The starting design is a minibinder of 85 residues, modelled with its first two helices lying against its target, an isochorismatase-like domain-containing protein from Burkholderiales.

Target sequence: MSKISTDKLEPSKTVLLLVDFINPLNFDGAEQIAPSALEAARQTAALRGRLAQQGVRTIYANDNYGRWTSDFKELCKHCAALRGVPGKMAKLLAPTRQDFTLLKARHSAFYGTPLNILLEQLRCKRLIVTGIAADSCVLFSAMDAYLRGYSIWVPPDCIASETEQARDMALAQMARVLKADIRPSDRLKRRDL

Starting design: MEKRNLSESQKAALAYKFQFLRSKGFSLEEIEKYFRQIFEEANISKEVLEILAEDVEKILEIAGEKGNFTEEDIELLKRLYEKIM

A model of the two together, with the target as the first chain:
Amino acid sequence: MSKISTDKLEPSKTVLLLVDFINPLNFDGAEQIAPSALEAARQTAALRGRLAQQGVRTIYANDNYGRWTSDFKELCKHCAALRGVPGKMAKLLAPTRQDFTLLKARHSAFYGTPLNILLEQLRCKRLIVTGIAADSCVLFSAMDAYLRGYSIWVPPDCIASETEQARDMALAQMARVLKADIRPSDRLKRRDL
Amino acid sequence: MEKRNLSESQKAALAYKFQFLRSKGFSLEEIEKYFRQIFEEANISKEVLEILAEDVEKILEIAGEKGNFTEEDIELLKRLYEKIM
Repeated sequence: MSKISTDKLEPSKTVLLLVDFINPLNFDGAEQIAPSALEAARQTAALRGRLAQQGVRTIYANDNYGRWTSDFKELCKHCAALRGVPGKMAKLLAPTRQDFTLLKARHSAFYGTPLNILLEQLRCKRLIVTGIAADSCVLFSAMDAYLRGYSIWVPPDCIASETEQARDMALAQMARVLKADIRPSDRLKRRDL
Repeated sequence: MEKRNLSESQKAALAYKFQFLRSKGFSLEEIEKYFRQIFEEANISKEVLEILAEDVEKILEIAGEKGNFTEEDIELLKRLYEKIM
């Protein structure tokens, strides 16, 4: 009998990380972030498409929102059926067959997840960190990535917070403390990958 | 396997992680869990917490930062080191 085959993991020196874009937006204050979150999702979808053409792998690191008996595919179906921004984001950023998907239960994409193991198997050196919120789960994840030795790129047009001021403050902190590259997503050059 | 040596910028990032978690209302017990996890998985020496507790402002300055660590922040860093050791 043959063994269950494993995925063949070609190296991906740069990896695109999507944090919490599959999101029901059903918490207090969600209405403030919804317009900018949708715009960030649109820019991230465009970026993912360009990066995939260059062999860059995508990882979703998405909160399970307390749904311990569900999986990521079910979360995607649930959100895509919602009206408004949650449905639109889930449709824009529906995972492809080539995307990796992880559920998290805390702010950082690294906390209690196998993200570090997967990144090591991909021989990743750089993370492009995208998602919501810039001053929360994105920042937590970027801090952990940097402490683990990854270089960080955080495109401002691919993250969102309740206000532009909160986003900009988080970006300034990531650029200053984490040495993050904060060029917009359309400044991608093949040499940077 | 030897522990990773953090750059001065990474030490500053660790200090910012501590302060950020405090600003979000995390308890010392919660912060301890976050720090234990990354120390183990990233193979970071716990001694870095002692270094931070002794002179976090100097570490931030070397990294090009000026942090406003309060006396309470420094005391909590010392308590965190004691808990993790």

The binder's first helix runs across the target's Phe140, Met143, Tyr146 and Leu147, while its second meets Tyr111, Asp144 and Arg148. Binder residues Lys17, Glu41 and Glu65 form salt bridges with the target's Asp144, Arg148 and Arg176, respectively. All structures and binding outcomes here come from calculation, and none has been measured.

Trial 1 puts arginine in place of Tyr16 and histidine in place of Phe20, both in the first helix, and predicted affinity falls sharply. Tyr16 hydrogen-bonds to the target's Arg176 and rests on Val177, whereas arginine brings a positive charge close to Arg176. His20 gains a hydrogen bond to the target's Gln173 but loses Leu139. Charge repulsion and poorer hydrophobic cover may both contribute.

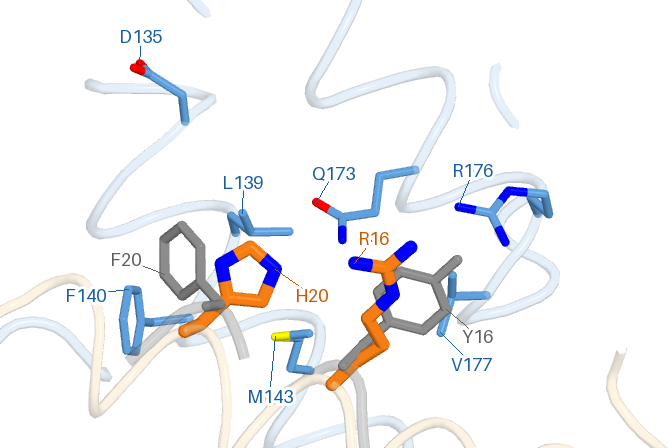
Arg16 and His20 near the target's Leu139, Phe140, Gln173 and Arg176, with old side chains gray, new ones orange and target residues blue. These views use one predicted model apiece and draw its polar contacts as dashes; the text counts only contacts that most of the models share.

Trial 2 has tyrosine in place of Arg4, phenylalanine in place of Ser9 and glutamine in place of Ile38, and is strongly disfavored by the calculation. Tyr4 keeps the loop's hydrogen bond to the target's Leu147 backbone and adds one to Gly149. Phe9 trades the target's Tyr146 for Lys179, while Gln38 loses Asp144 and sets a polar amide against Leu147, which may be costly.

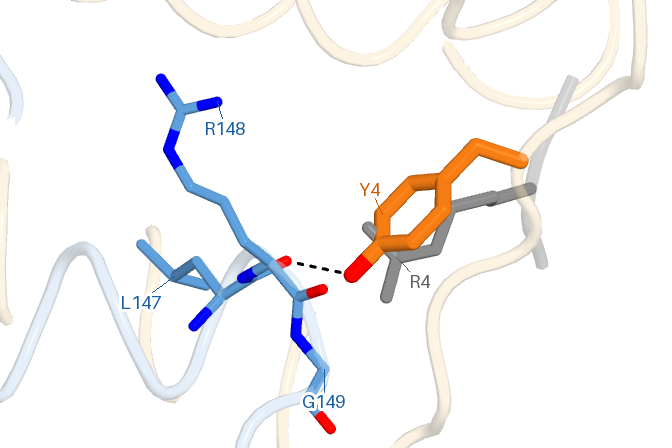
Tyrosine in place of Arg4, beside the target's Leu147, Arg148 and Gly149.

Trial 3, with methionine in place of Lys17 and leucine in place of Ile38, is predicted to be beneficial and becomes the parent sequence. Lys17 touches the target's Met143 and pairs with Asp144. Methionine gives up the salt bridge but spreads across Phe140, Met143, Asp144 and Leu147, a largely nonpolar patch suited to its flexible, greasy chain. In the second helix, Leu38 keeps Leu147 and exchanges Asp144 for Arg148. Either change could account for the gain.

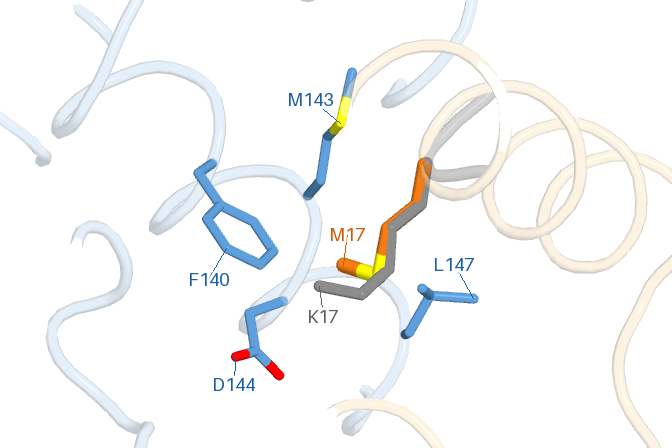
Methionine in place of Lys17, with the target's Phe140, Met143, Asp144 and Leu147.

With glutamine in place of Met17 and isoleucine in place of Gln37, trial 4 is expected to be a much weaker binder. Gln17 no longer reaches the target's Asp144 or Leu147, so it offers neither methionine's coverage nor lysine's charge pairing. Ile37 stays against the target's Tyr111, but its side chain cannot replace glutamine's hydrogen bonds to the backbone of Phe110 and Gly112.

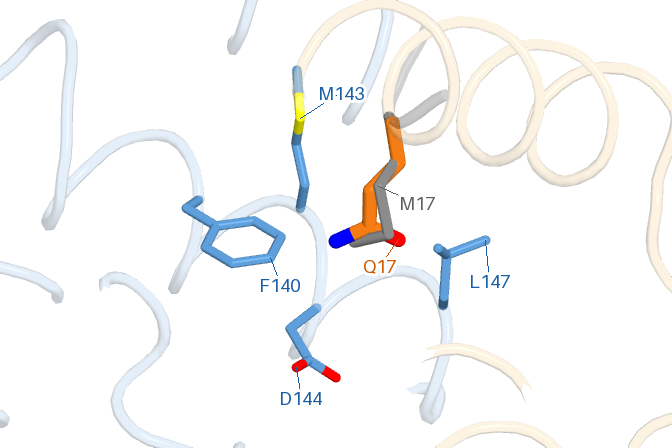
Glutamine in place of Met17, with the target's Phe140, Met143, Asp144 and Leu147.

Trial 5 places histidine at Tyr16 and tyrosine at Phe20, and is predicted to be neutral, leaving the parent sequence as it is. His16 rests on the target's Val177 as tyrosine does. Tyr20 retains Leu139, Phe140 and Met143 and hydrogen-bonds to the Ser136 backbone. These rings seem to be adequate substitutes, though the added bond brings no evident net gain.

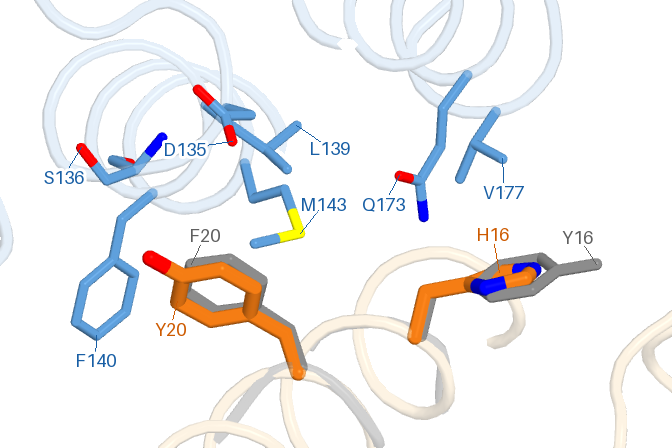
Tyr20 and His16 with the target's Ser136, Leu139, Phe140, Met143 and Val177.

Trial 6 combines leucine in place of Lys24, arginine in place of Tyr34 and alanine in place of Leu38, and ranks far lower. The calculation finds no reliable placement for this binder, so only the old contacts offer clues. Lys24 merely grazes the target, but Tyr34 lies against its Tyr111 and Phe140, and Leu38 against Leu147 and Arg148. Losing both larger contacts plausibly undermines the second helix's hold.

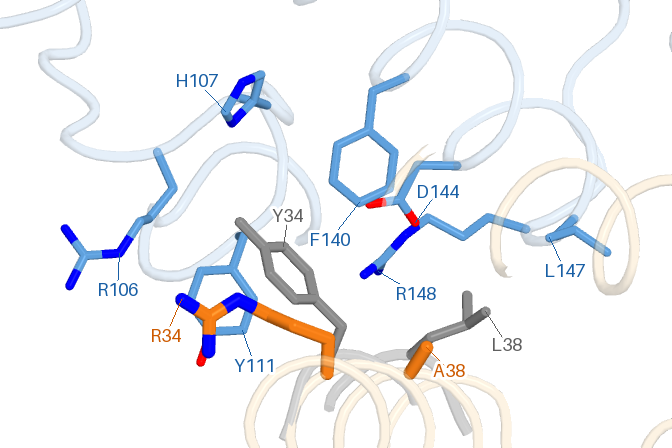
Arg34 and Ala38, with the variant laid onto the earlier pose, near the target's Tyr111, Phe140, Leu147 and Arg148.

In trial 7, glutamate in place of Ala13 and valine in place of Ala63 lower predicted affinity steeply. Ala13 nestles against the target's Tyr146 and Leu147, while Glu13 makes no lasting contact, and the binder's Met17 also loses Leu147. A larger, charged side chain probably fits this nonpolar spot badly. Position 63, in the third helix, has no stable target contact either way, although an effect on the fold is possible.

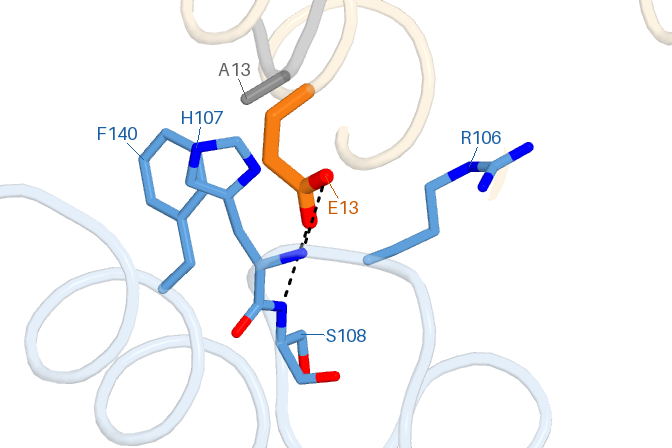
Glutamate in place of Ala13, with the old binder laid onto the new pose and the target's Arg106, His107, Ser108 and Phe140 drawn.

Trial 8 introduces tyrosine in place of Leu14, methionine in place of Phe26 and serine in place of Tyr34, and the calculation disfavors it heavily. Tyr14 stays on the target's Leu147 and adds a hydrogen bond to its backbone. However, Met26 loses the loop's contact with the target's His107, and Ser34 keeps Tyr111 but not Phe140. Removing both aromatic rings may leave this side of the interface poorly covered.

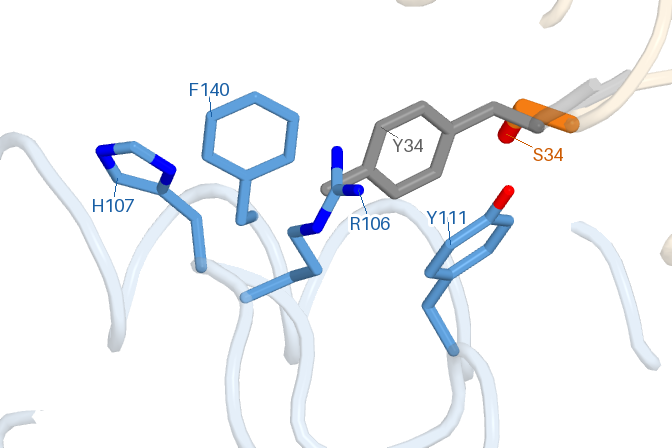
Serine in place of Tyr34, near the target's His107, Tyr111 and Phe140.

Trial 9 has leucine in place of Glu8, lysine in place of Met17 and again serine in place of Tyr34. It ranks about level with the parent sequence and is not carried forward. Position 8 stays clear of the target. Lys17 restores the Asp144 salt bridge and touches Leu147, and although Ser34 loses Phe140, the binder's Lys24 picks it up. Neither Met17 nor Tyr34 appears indispensable, which suggests that serine alone does not explain trial 8.

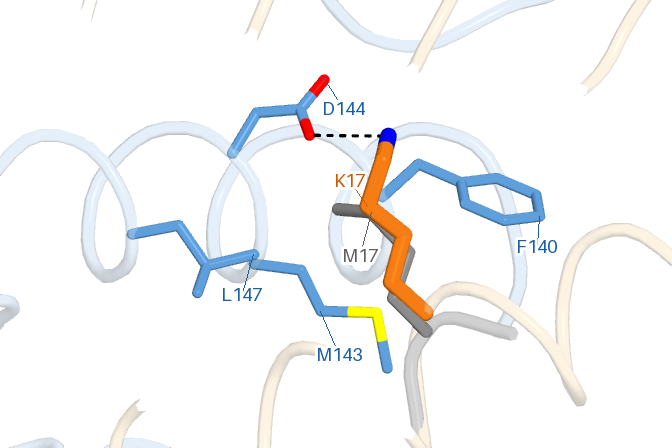
Lysine in place of Met17, with the target's Phe140, Met143, Asp144 and Leu147.

Asparagine in place of Arg4 and tyrosine in place of Glu41 make trial 10, which is predicted to be strongly deleterious. The shorter Asn4 loses the hydrogen bond to the target's Leu147 backbone. Tyr41 only brushes Arg148, where glutamate forms a salt bridge, and the binder's Ala42 loses that arginine too. Polar anchoring at this end of the target helix probably matters.

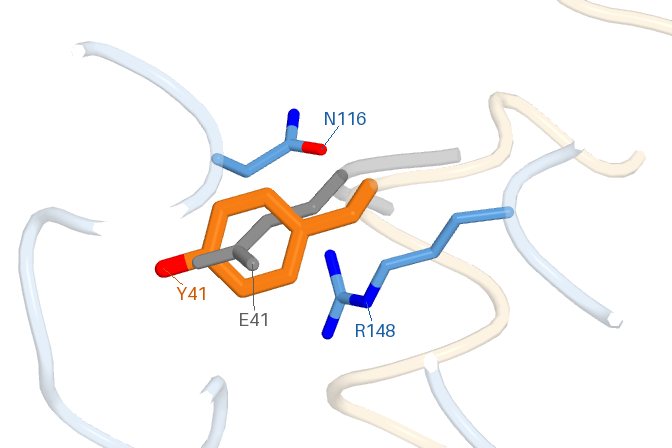
Tyrosine in place of Glu41, near the target's Asn116 and Arg148.

Trial 11 brings alanine in place of Ser9, methionine in place of Lys24 and lysine in place of Arg79. Predicted affinity rises, and this becomes the parent sequence. Position 9 skims the target's Tyr146, Val177 and Lys179 before and after, position 24 still only grazes Ser136, and position 79, in the fourth helix, makes no stable target contact. The contacts do not explain the gain, though alanine and methionine may help stabilize the first helix.

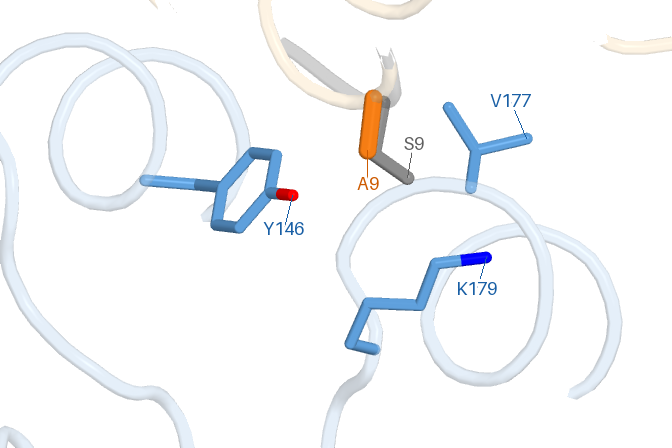
Alanine in place of Ser9, near the target's Tyr146, Val177 and Lys179.

Trial 12, with valine in place of Ala12 and methionine in place of Leu21, is favored by the calculation and takes over as the parent sequence. Val12 just reaches the target's Val177, which alanine does not, and Met21 sits against Phe140 as leucine does. Elsewhere the binder's Ala13 regains Leu147, Phe26 regains Phe140 and Tyr34 meets Asp144, although Arg4 and Gln37 each shed a contact. The benefit may come from a subtle resettling of the interface.

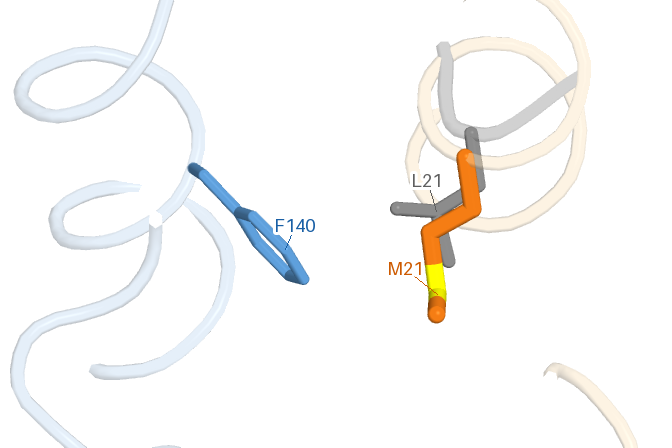
Methionine in place of Leu21, beside the target's Phe140.

Trial 13 sets methionine in place of Ser7 and tyrosine in place of Gln10, and is expected to be a weaker binder. Ser7 lightly touches the target's Tyr146, while Gln10 lies against it and hydrogen-bonds to its backbone. Met7 has no lasting contact, and Tyr10 transfers both interactions to Leu147. The binder's Leu38 and Ala42 also lose Arg148, so the bulkier ring may be disturbing the fit.

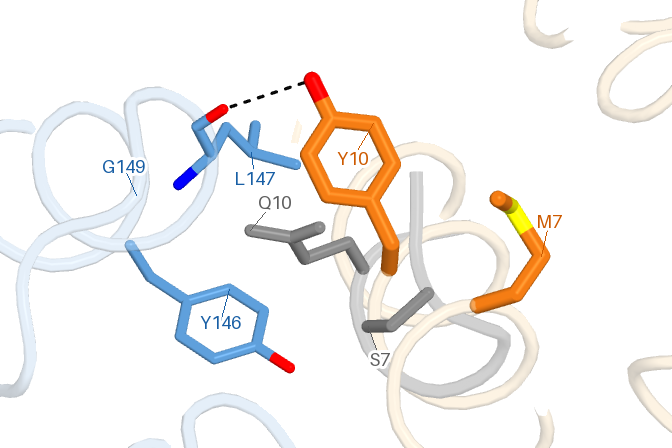
Tyr10 and Met7 near the target's Tyr146, Leu147 and Gly149.

In trial 14, phenylalanine in place of Met17, with aspartate in place of both Phe26 and Leu38, sends predicted affinity far down. The binder is modelled on a different surface, with Phe17 against the target's Ala80, Lys91 and Ala94, Asp26 paired with Lys77, and Asp38 touching Lys91. Charges in place of the hydrophobic contacts with Phe140 and Leu147 probably make the original site unattractive, so little can be concluded about phenylalanine itself.

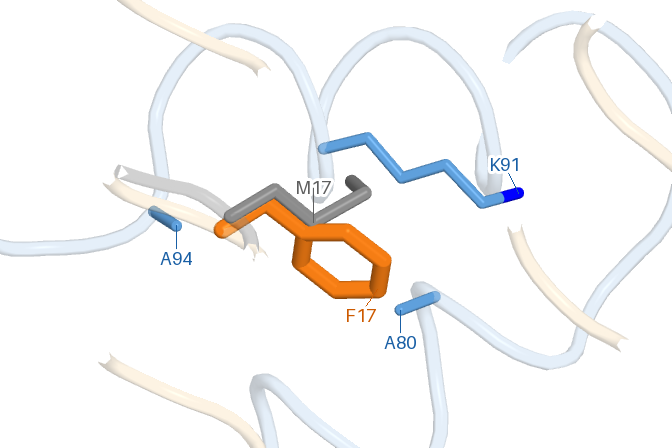
Phenylalanine in place of Met17, with the old binder laid onto the new pose, near the target's Ala80, Lys91 and Ala94.

Trial 15, with lysine in place of Ala13 and histidine in place of Leu14, ranks much lower, and its position on the target is uncertain. In the parent sequence both residues lie against the target's Leu147, and Ala13 also meets Tyr146. As in trial 7, a long charged side chain at position 13 probably cannot be accommodated, and histidine may be a poor partner for Leu147.

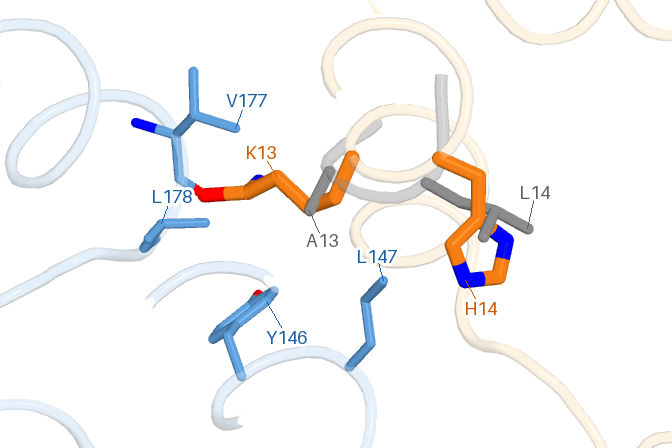
Lys13 and His14 with the target's Tyr146, Leu147, Val177 and Leu178.

The best design overall comes from trial 12 and carries Ala9, Val12, Met17, Met21, Met24, Leu38 and Lys79. It ranks far above the start, and its interface is predicted with confidence.

Final design: MEKRNLSEAQKVALAYMFQFMRSMGFSLEEIEKYFRQLFEEANISKEVLEILAEDVEKILEIAGEKGNFTEEDIELLKKLYEKIM

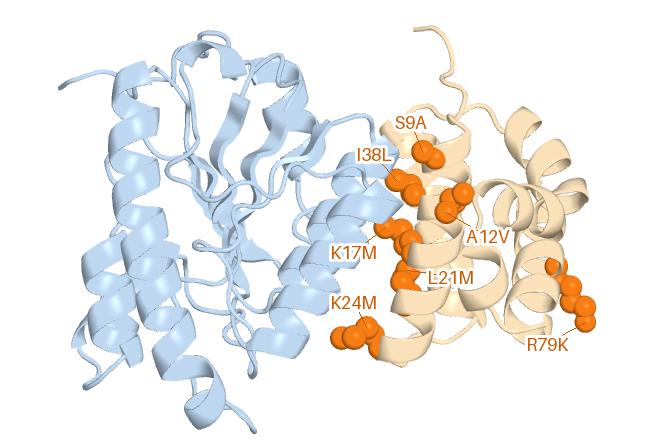
The whole final complex, with the target pale blue, the binder pale orange and side chains that differ from the start as orange spheres.

The predictions favor a binder that covers the target's hydrophobic stretch from Leu139 to Leu147, though no change was tested alone. That means a small residue at binder position 13, nonpolar side chains at 14, 21 and 38, phenylalanine or tyrosine at 20, and phenylalanine at 26. Position 17 suits methionine, or lysine paired with the target's Asp144, while 16 accepts tyrosine or histidine and 34 can tolerate serine.

Around this core, the calculations favor keeping the binder's Arg4 and Gln10 for hydrogen bonds to the target backbone, and Glu41 opposite Arg148. Glu65 also pairs with Arg176, but was never varied. The things to avoid are those seen in low-ranking designs: bulk and charge at position 13, positive charge facing the target's Arg176, and polar or very small residues at position 38.